# Antibody substitutions against a Nitrospira DUF6883 domain

The surface this antibody Fv covers on the DUF6883 domain-containing protein from Nitrospira combines a helix rich in charged residues, several strands and their neighbouring loops.

Target: MKLSAETVISEDKLVRYLLVPQLRGDKSSFLRRSGYELSNAAHLLRDMRDQILPLDAIPLERNQFGQYYEIRGALKGPNGTILSVRTIWMTEHLSGTTKFITLIPDNGR

Starting Fv: VH: EVQLQESGPGLVKPGGSLSLSCAASGFTFSSHGMSWVRQTPERGLEWVAYINAKGSTKYAPSTVKGRFTVSRDNAKNTLYLQMNSLTSEDTAVYYCAALLYDDSPGYAYWGQGTLVTVSS VL: DIQMTQSPASLSASVGDRVTITCRASENIYDQLAWYQQKPGKSPKLLVYNAANLLEGVPSRFSGSGSGTDFSLTISSLQPEDFATYYCQHTLTAPWTFGSGTKLEIK

Backbone model:
Amino acid sequence: MKLSAETVISEDKLVRYLLVPQLRGDKSSFLRRSGYELSNAAHLLRDMRDQILPLDAIPLERNQFGQYYEIRGALKGPNGTILSVRTIWMTEHLSGTTKFITLIPDNGR
Amino acid sequence: EVQLQESGPGLVKPGGSLSLSCAASGFTFSSHGMSWVRQTPERGLEWVAYINAKGSTKYAPSTVKGRFTVSRDNAKNTLYLQMNSLTSEDTAVYYCAALLYDDSPGYAYWGQGTLVTVSS
Amino acid sequence: DIQMTQSPASLSASVGDRVTITCRASENIYDQLAWYQQKPGKSPKLLVYNAANLLEGVPSRFSGSGSGTDFSLTISSLQPEDFATYYCQHTLTAPWTFGSGTKLEIK
């Protein structure tokens, strides 16, 4: 199935979470391999919306608050490198809003 | 420096109503989600209500359903909580809190809290 | 509601010790977890968000780890000012619930 084109991808999640270096669970070094960094966070947002969001979403767990989905796909960055990613999304039951939760390297690379 | 300062009356009888306000400074208030969080020794920290930068709201379903209204005035950098039909179980310290950004990932800024007492 | 279970409820330690506080979520919350410090008479202070992101200005002796349901906060070398109660909170979706706290006492 496909998630809504109106799905929320917060730029703050990119600049305050995904693209911030961390000691553990660091996603920024993975994303930097394809040319994403803090200075071009808007590019990452557009690429996620254009390249990942339109792909088929697989339902995961459902709880009393919403339905989780996984989208697996290829994300081509500004330098042309392609990353294999798993992305997690949630549709909230009460609001009907779908939002981006997190991004995980697919198979470690 | 970021500051959040709660105000409002501290004492009300059961069945009564109370309005709280929170004045914000030192950050771009209109770009942050805001919550009211309350605390008692017995129940600990409890989320009460949330309002995002655009005014969309969420309420704790088991504690405030239909009795509380959160609102914000971005021009005045002020968060509000209207509390109606109060009971003794609503006695707590009420905190105004700002999310690090609009939706999650935790409360970066907290007010000093204001005690609300609901007692005969 | 997602329940957050903290352990231990309290602990005593000496200055210089390495301490670890744990938090367990009743459901998968991925890395959507925050840690707070609260000193007596004060409001909570955010230390860690998204499980492992240390907030700017928080001393580097604090670190968070975990994902899924099991999380921890570690203080690598305990200082006298670290006497406080520590709370976890999931940040996944409303209602956002807190743990019951861990009171850290300095010997």

Nothing here is measured: both the structures and the effects on binding are model predictions. Binder residues are marked HC (heavy chain) or LC (light chain), and unmarked residues are the target's. Numbering is sequential along each chain.

## Round 1

Methionine goes in place of LC Leu92, a CDR3 residue resting against Tyr68 and Ile101. As a result, predicted affinity is gained over the starting design, and the substitution stays.

LC Met92 keeps only Tyr68, but LC Tyr30 now reaches Ile104 and HC Asp103 packs against Lys99. The flexible, unbranched side chain may let the rest of the interface settle.

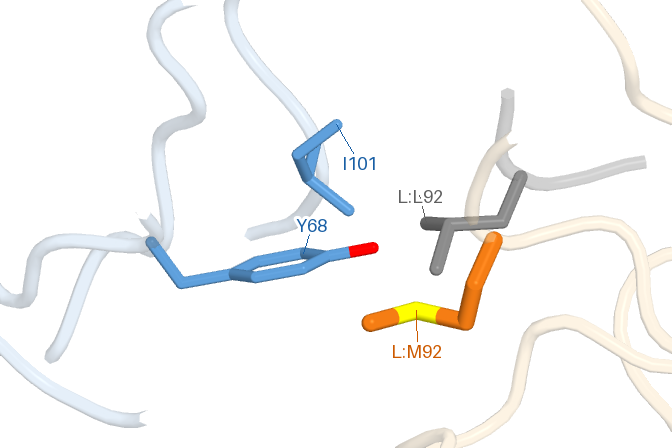
Methionine in place of LC Leu92 near Tyr68 and Ile101, with old side chains gray, new ones orange and target residues blue. Here and below, any dashes link polar atoms that lie close in one sampled model; the discussion ignores those that don't recur across predictions.

## Round 2

Leucine goes in place of LC Asn53, which hydrogen-bonds to Gln22, and phenylalanine in place of LC Met92, beside Tyr68. The modeled pair appears to enhance binding greatly, and both are carried forward.

LC Leu53 trades hydrogen bonds for packing against Tyr17, Val20 and Gln22, while LC Phe92 touches Tyr68 and Ile101. Burying more nonpolar surface probably helps, though the credit cannot be divided.

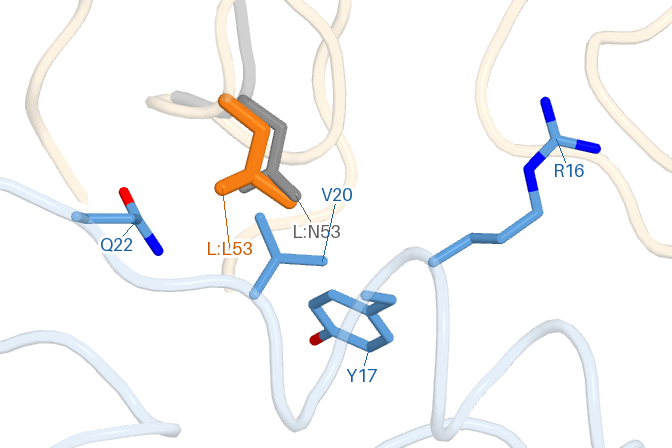
Leucine in place of LC Asn53, with Arg16, Tyr17, Val20 and Gln22.

## Round 3

Glutamate goes in place of HC Lys58, which touches Phe65 and forms a salt bridge with Glu92. Arginine replaces LC Ala52, which grazes Gln22, and serine replaces LC Thr93, a hydrogen-bond partner of Asn63 and Tyr68. Under these substitutions, predicted affinity goes down sharply.

The Fv docks differently, with HC Glu58 lacking a stable partner, LC Ser93 only brushing Leu23, and LC Arg52 against the like-charged Arg16. Reversing a salt bridge's charge is one plausible cause.

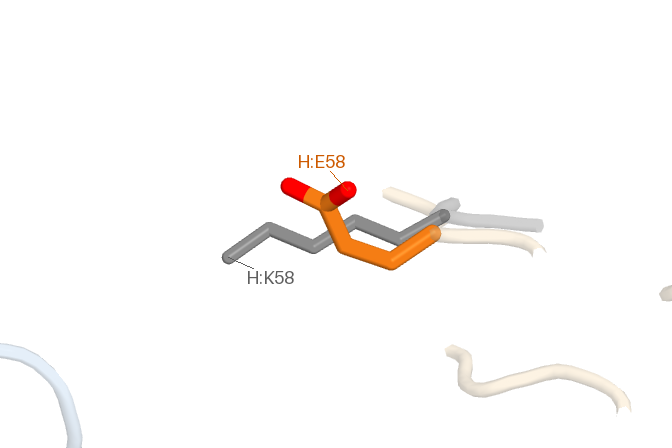
Glutamate in place of HC Lys58, with the binders overlaid and no target residue near enough to draw.

## Round 4

Valine goes in place of LC Ala94, which lies against Phe65. By the model's reckoning, this variant is a far weaker binder than the best design so far.

LC Val94 still touches Phe65, but HC Lys58 no longer does. A branched side chain may crowd this corner.

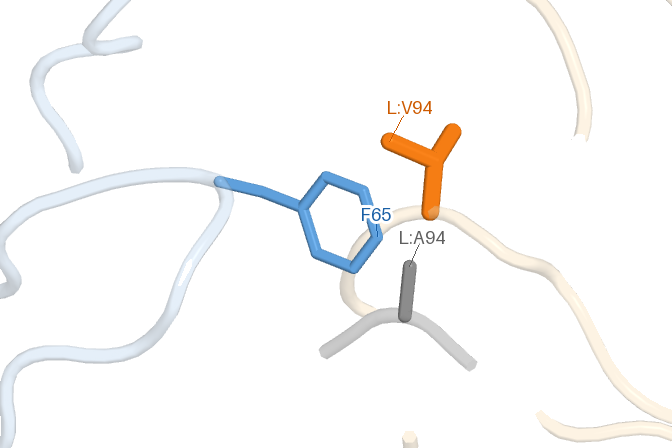
Valine in place of LC Ala94, beside Phe65.

## Round 5

Leucine goes in place of LC Tyr30, which covers Ile88, Thr102 and Ile104, and glycine in place of LC Ala94, next to Phe65. As a result, much of the predicted affinity is lost.

The model cannot place the Fv reliably, so there are no contacts to interpret. Losing a broad ring over the strands could be responsible, but neither substitution is isolated.

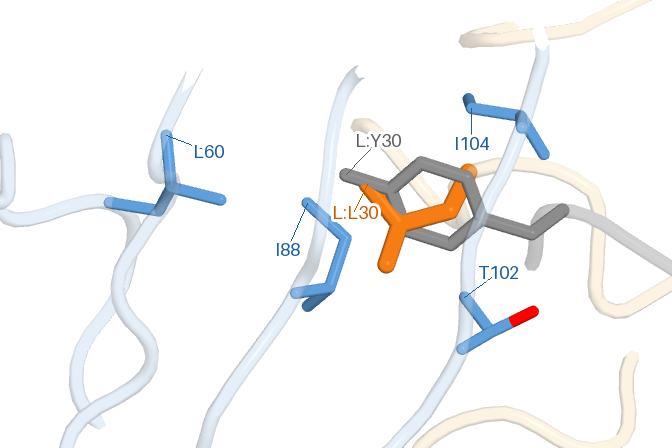
Leucine in place of LC Tyr30, with Leu60, Ile88, Thr102 and Ile104.

## Round 6

Phenylalanine goes in place of HC Tyr59, at the fringe of Phe65, and serine in place of LC Leu53, which sits on Tyr17, Val20 and Gln22. In the model, the combination appears to impair binding severely.

HC Phe59 remains marginal. LC Ser53 hydrogen-bonds to Gln22 but gives up the packing, and LC Asp31 and LC Gln32 each loosen their hold on Tyr17. This suggests that polar bonds poorly replace nonpolar cover here.

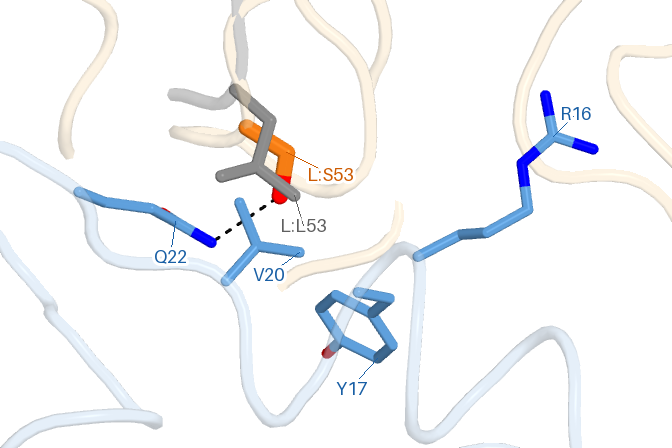
Serine in place of LC Leu53, with Arg16, Tyr17, Val20 and Gln22.

## Round 7

Threonine goes in place of HC Lys58, the partner of Glu92 and Phe65, and glutamate in place of HC Leu100, which makes a backbone hydrogen bond with Arg16. Under this pair, computed affinity goes down.

HC Glu100 forms a salt bridge with Arg16, and HC Tyr59 picks up Phe65 and Glu92. Those gains apparently fail to offset losing the lysine's salt bridge and the hydrogen bonds from LC Thr93 to Asn63 and Tyr68.

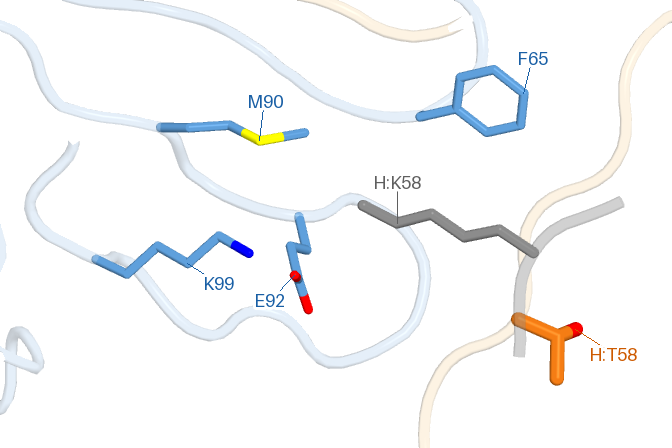
Threonine in place of HC Lys58, with Phe65, Met90, Glu92 and Lys99.

## Round 8

Asparagine goes in place of LC Leu53, over Tyr17, Val20 and Gln22. Valine replaces LC Leu55, which has no lasting target contact, and proline replaces LC Ala94, beside Phe65. The model reckons this a much weaker binder than the best design so far.

LC Asn53 holds only Gln22, LC Val55 stays out of contact, and LC Pro94 keeps Phe65. Uncovering Tyr17 and Val20 is a likely cost, and proline may also constrain the loop.

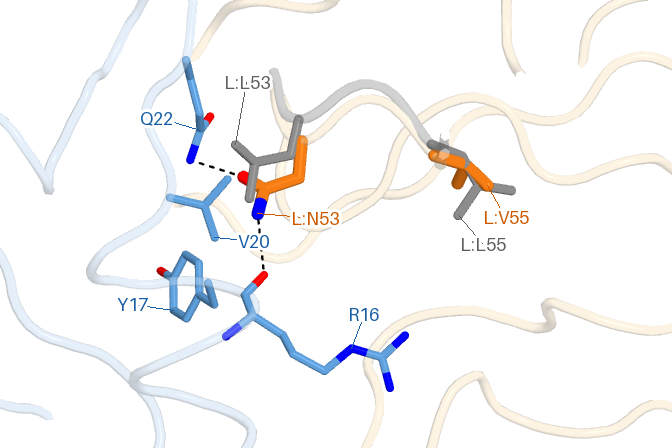
Asparagine in place of LC Leu53 and valine in place of LC Leu55, with Arg16, Tyr17, Val20 and Gln22.

## Round 9

Tryptophan goes in place of LC Tyr30, on Ile88, Thr102 and Ile104, and serine in place of LC Pro95, which just brushes Phe65. The result is a large loss of predicted affinity.

LC Trp30 keeps those partners and adds Leu60, while LC Ser95 packs against Phe65. However, the hydrogen bonds from LC Gln32 to Tyr17 and from LC Thr93 to Asn63 disappear. The bulkier ring or the loss of proline's rigidity may shift the loops.

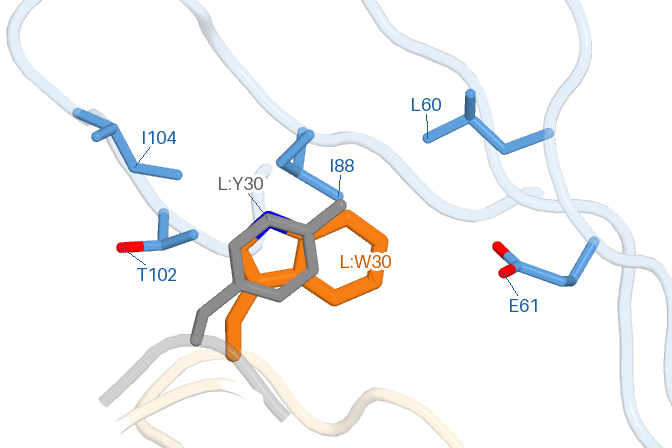
Tryptophan in place of LC Tyr30, with Leu60, Glu61, Ile88, Thr102 and Ile104.

## Round 10

Glutamate goes in place of HC Asp103, which forms salt bridges with Lys13 and Lys99. Valine replaces LC Tyr30, over Ile88, Thr102 and Ile104, and tyrosine replaces LC Ala94, by Phe65. What is modeled here appears to impair binding badly.

No dependable arrangement emerges. Shrinking LC position 30 and enlarging LC position 94 are both suspects.

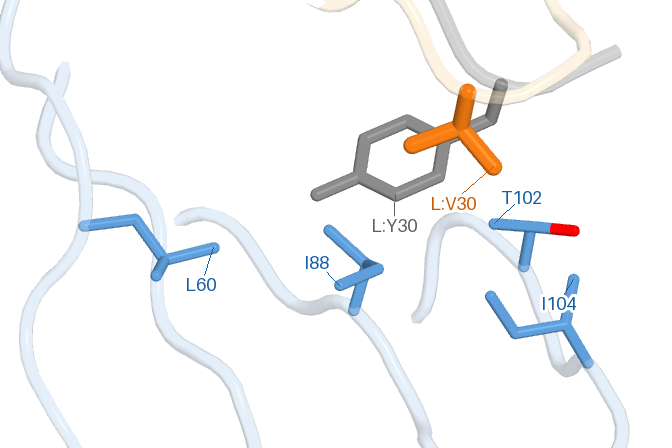
Valine in place of LC Tyr30, with Leu60, Ile88, Thr102 and Ile104.

## Round 11

Asparagine goes in place of LC Tyr30, the ring lying across Ile88, Thr102 and Ile104. Under this substitution, expected affinity goes down steeply.

The Fv shifts to another orientation, where LC Asn30 has no consistent contact. A short, polar side chain probably cannot cover this largely nonpolar patch, which suggests the tyrosine is an anchor.

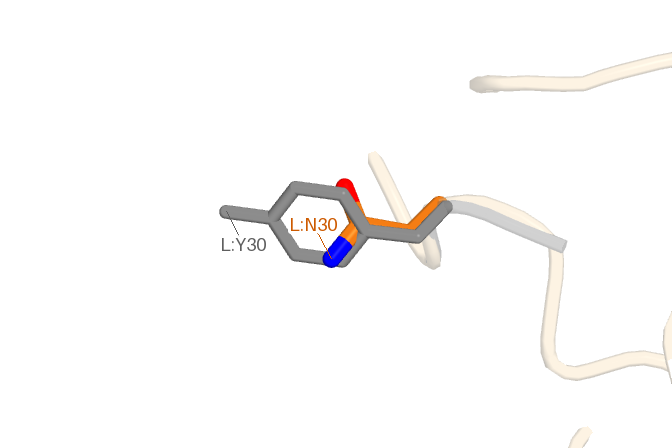
Asparagine in place of LC Tyr30, with the binders overlaid and no target residue within drawing range.

## Round 12

Leucine goes in place of LC Tyr49, a framework residue hydrogen-bonded to the Arg16 backbone, and arginine in place of LC Thr93, which bonds to Asn63 and Tyr68. By the model's reckoning, the variant binds far more weakly than the best design so far.

Its placement is uncertain. Both substitutions remove a hydrogen-bonding hydroxyl, so either could be costly.

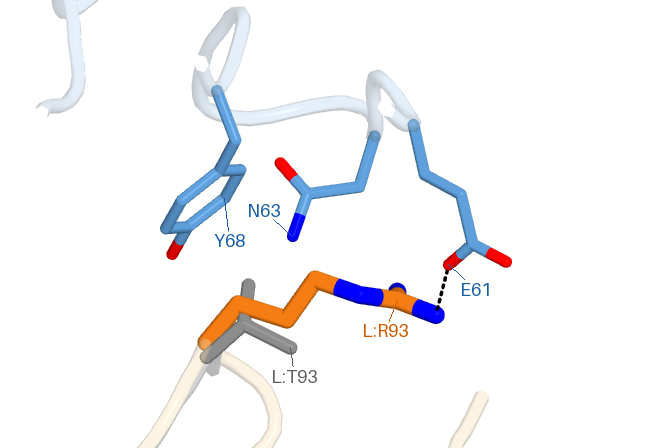
Arginine in place of LC Thr93, with Glu61, Asn63 and Tyr68.

## Round 13

Tyrosine goes in place of LC Phe92, which contacts Tyr68 and Ile101. As a result, a great deal of predicted affinity is lost.

The binding mode changes, and LC Tyr92 lands on Leu23. The original site may offer the added hydroxyl neither room nor a partner.

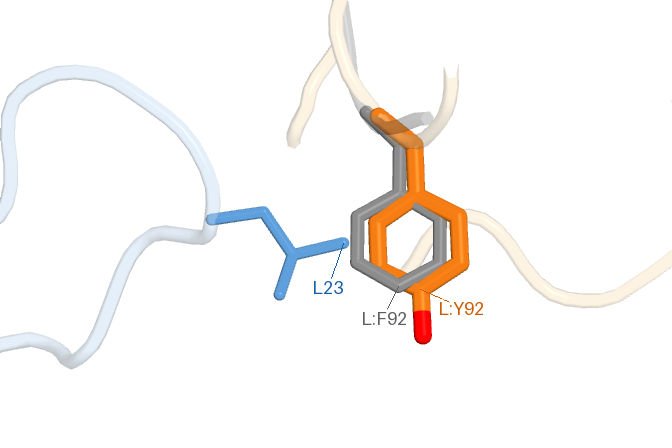
Tyrosine in place of LC Phe92, with the binders overlaid and Leu23 drawn.

## Round 14

Glutamine goes in place of LC Leu53, on Tyr17, Val20 and Gln22. Methionine replaces LC Phe92, against Tyr68 and Ile101, and glutamate replaces LC Thr93, bonded to Asn63 and Tyr68. The modeled set appears to impair binding heavily.

The model finds no convincing way to seat the Fv. Methionine has been accommodated before, so the two polar newcomers seem likelier causes.

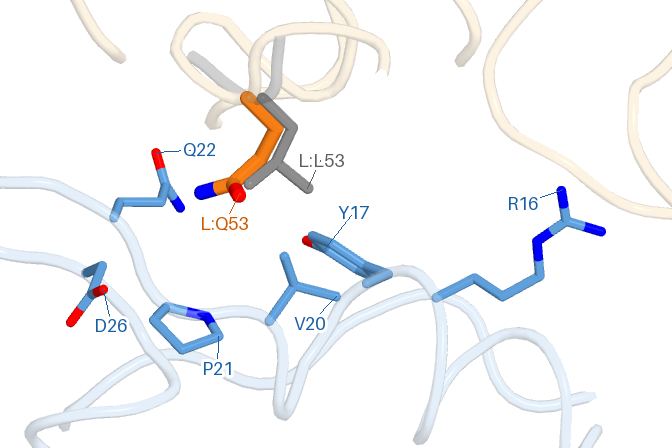
Glutamine in place of LC Leu53, overlaid on the earlier complex with Arg16, Tyr17, Val20, Pro21, Gln22 and Asp26.

## Round 15

Tryptophan goes in place of HC Tyr101, which rests on Asp12 and Arg16. Methionine replaces LC Phe92, against Tyr68 and Ile101, and glycine replaces LC Ala94, beside Phe65. Under these substitutions, predicted affinity goes up, and all three are kept.

HC Trp101 spans Asp12, Lys13 and Arg16, and LC Met92 retains Tyr68. LC Gly94 takes over bonding to Asn63 through its backbone, while LC Thr93 gains Met90 and LC Pro95 settles against Phe65. A wider ring on the helix and a more pliable loop may both contribute, but their effects cannot be separated.

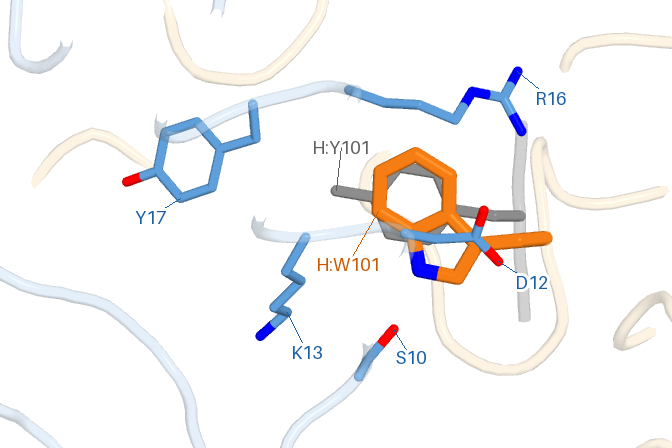
Tryptophan in place of HC Tyr101, with Ser10, Asp12, Lys13, Arg16 and Tyr17.

## The resulting design

Round 15 gives the best design overall, predicted to bind far better than the start, with a confidently modeled interface. Its substitutions are HC Trp101, LC Leu53, LC Met92 and LC Gly94.

Final Fv: VH: EVQLQESGPGLVKPGGSLSLSCAASGFTFSSHGMSWVRQTPERGLEWVAYINAKGSTKYAPSTVKGRFTVSRDNAKNTLYLQMNSLTSEDTAVYYCAALLWDDSPGYAYWGQGTLVTVSS VL: DIQMTQSPASLSASVGDRVTITCRASENIYDQLAWYQQKPGKSPKLLVYNAALLLEGVPSRFSGSGSGTDFSLTISSLQPEDFATYYCQHTMTGPWTFGSGTKLEIK

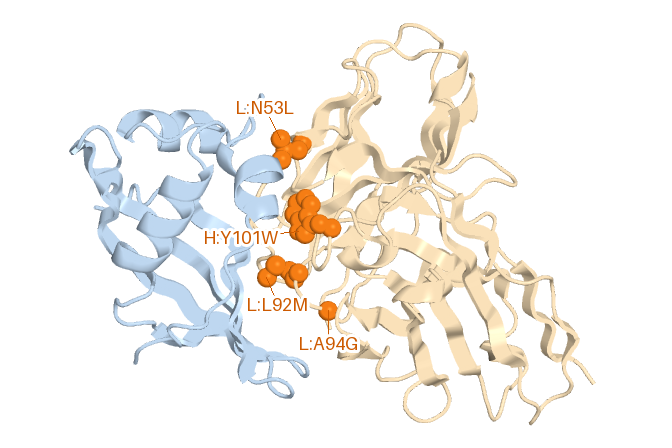
The final complex, with the target pale blue, the binder pale orange and side chains that differ from the start as orange spheres.

## What this target wants

The predictions favor tyrosine at LC position 30 over Ile88, Thr102 and Ile104, and leucine at LC position 53 over Tyr17 and Val20. They also favor methionine or phenylalanine at LC position 92 against Tyr68, and a very small residue at LC position 94, near Asn63 and Phe65.

With support only from combined substitutions, they favor a large aromatic at HC position 101 along the helix, HC Lys58 facing Glu92, and the hydroxyls of LC Tyr49 and LC Thr93 for the Arg16 backbone and Tyr68.

They argue against small polar side chains on the nonpolar patches, tyrosine at LC position 92 and bulk at LC position 94. They also warn against gaining a new contact at the expense of the surrounding hydrogen bonds.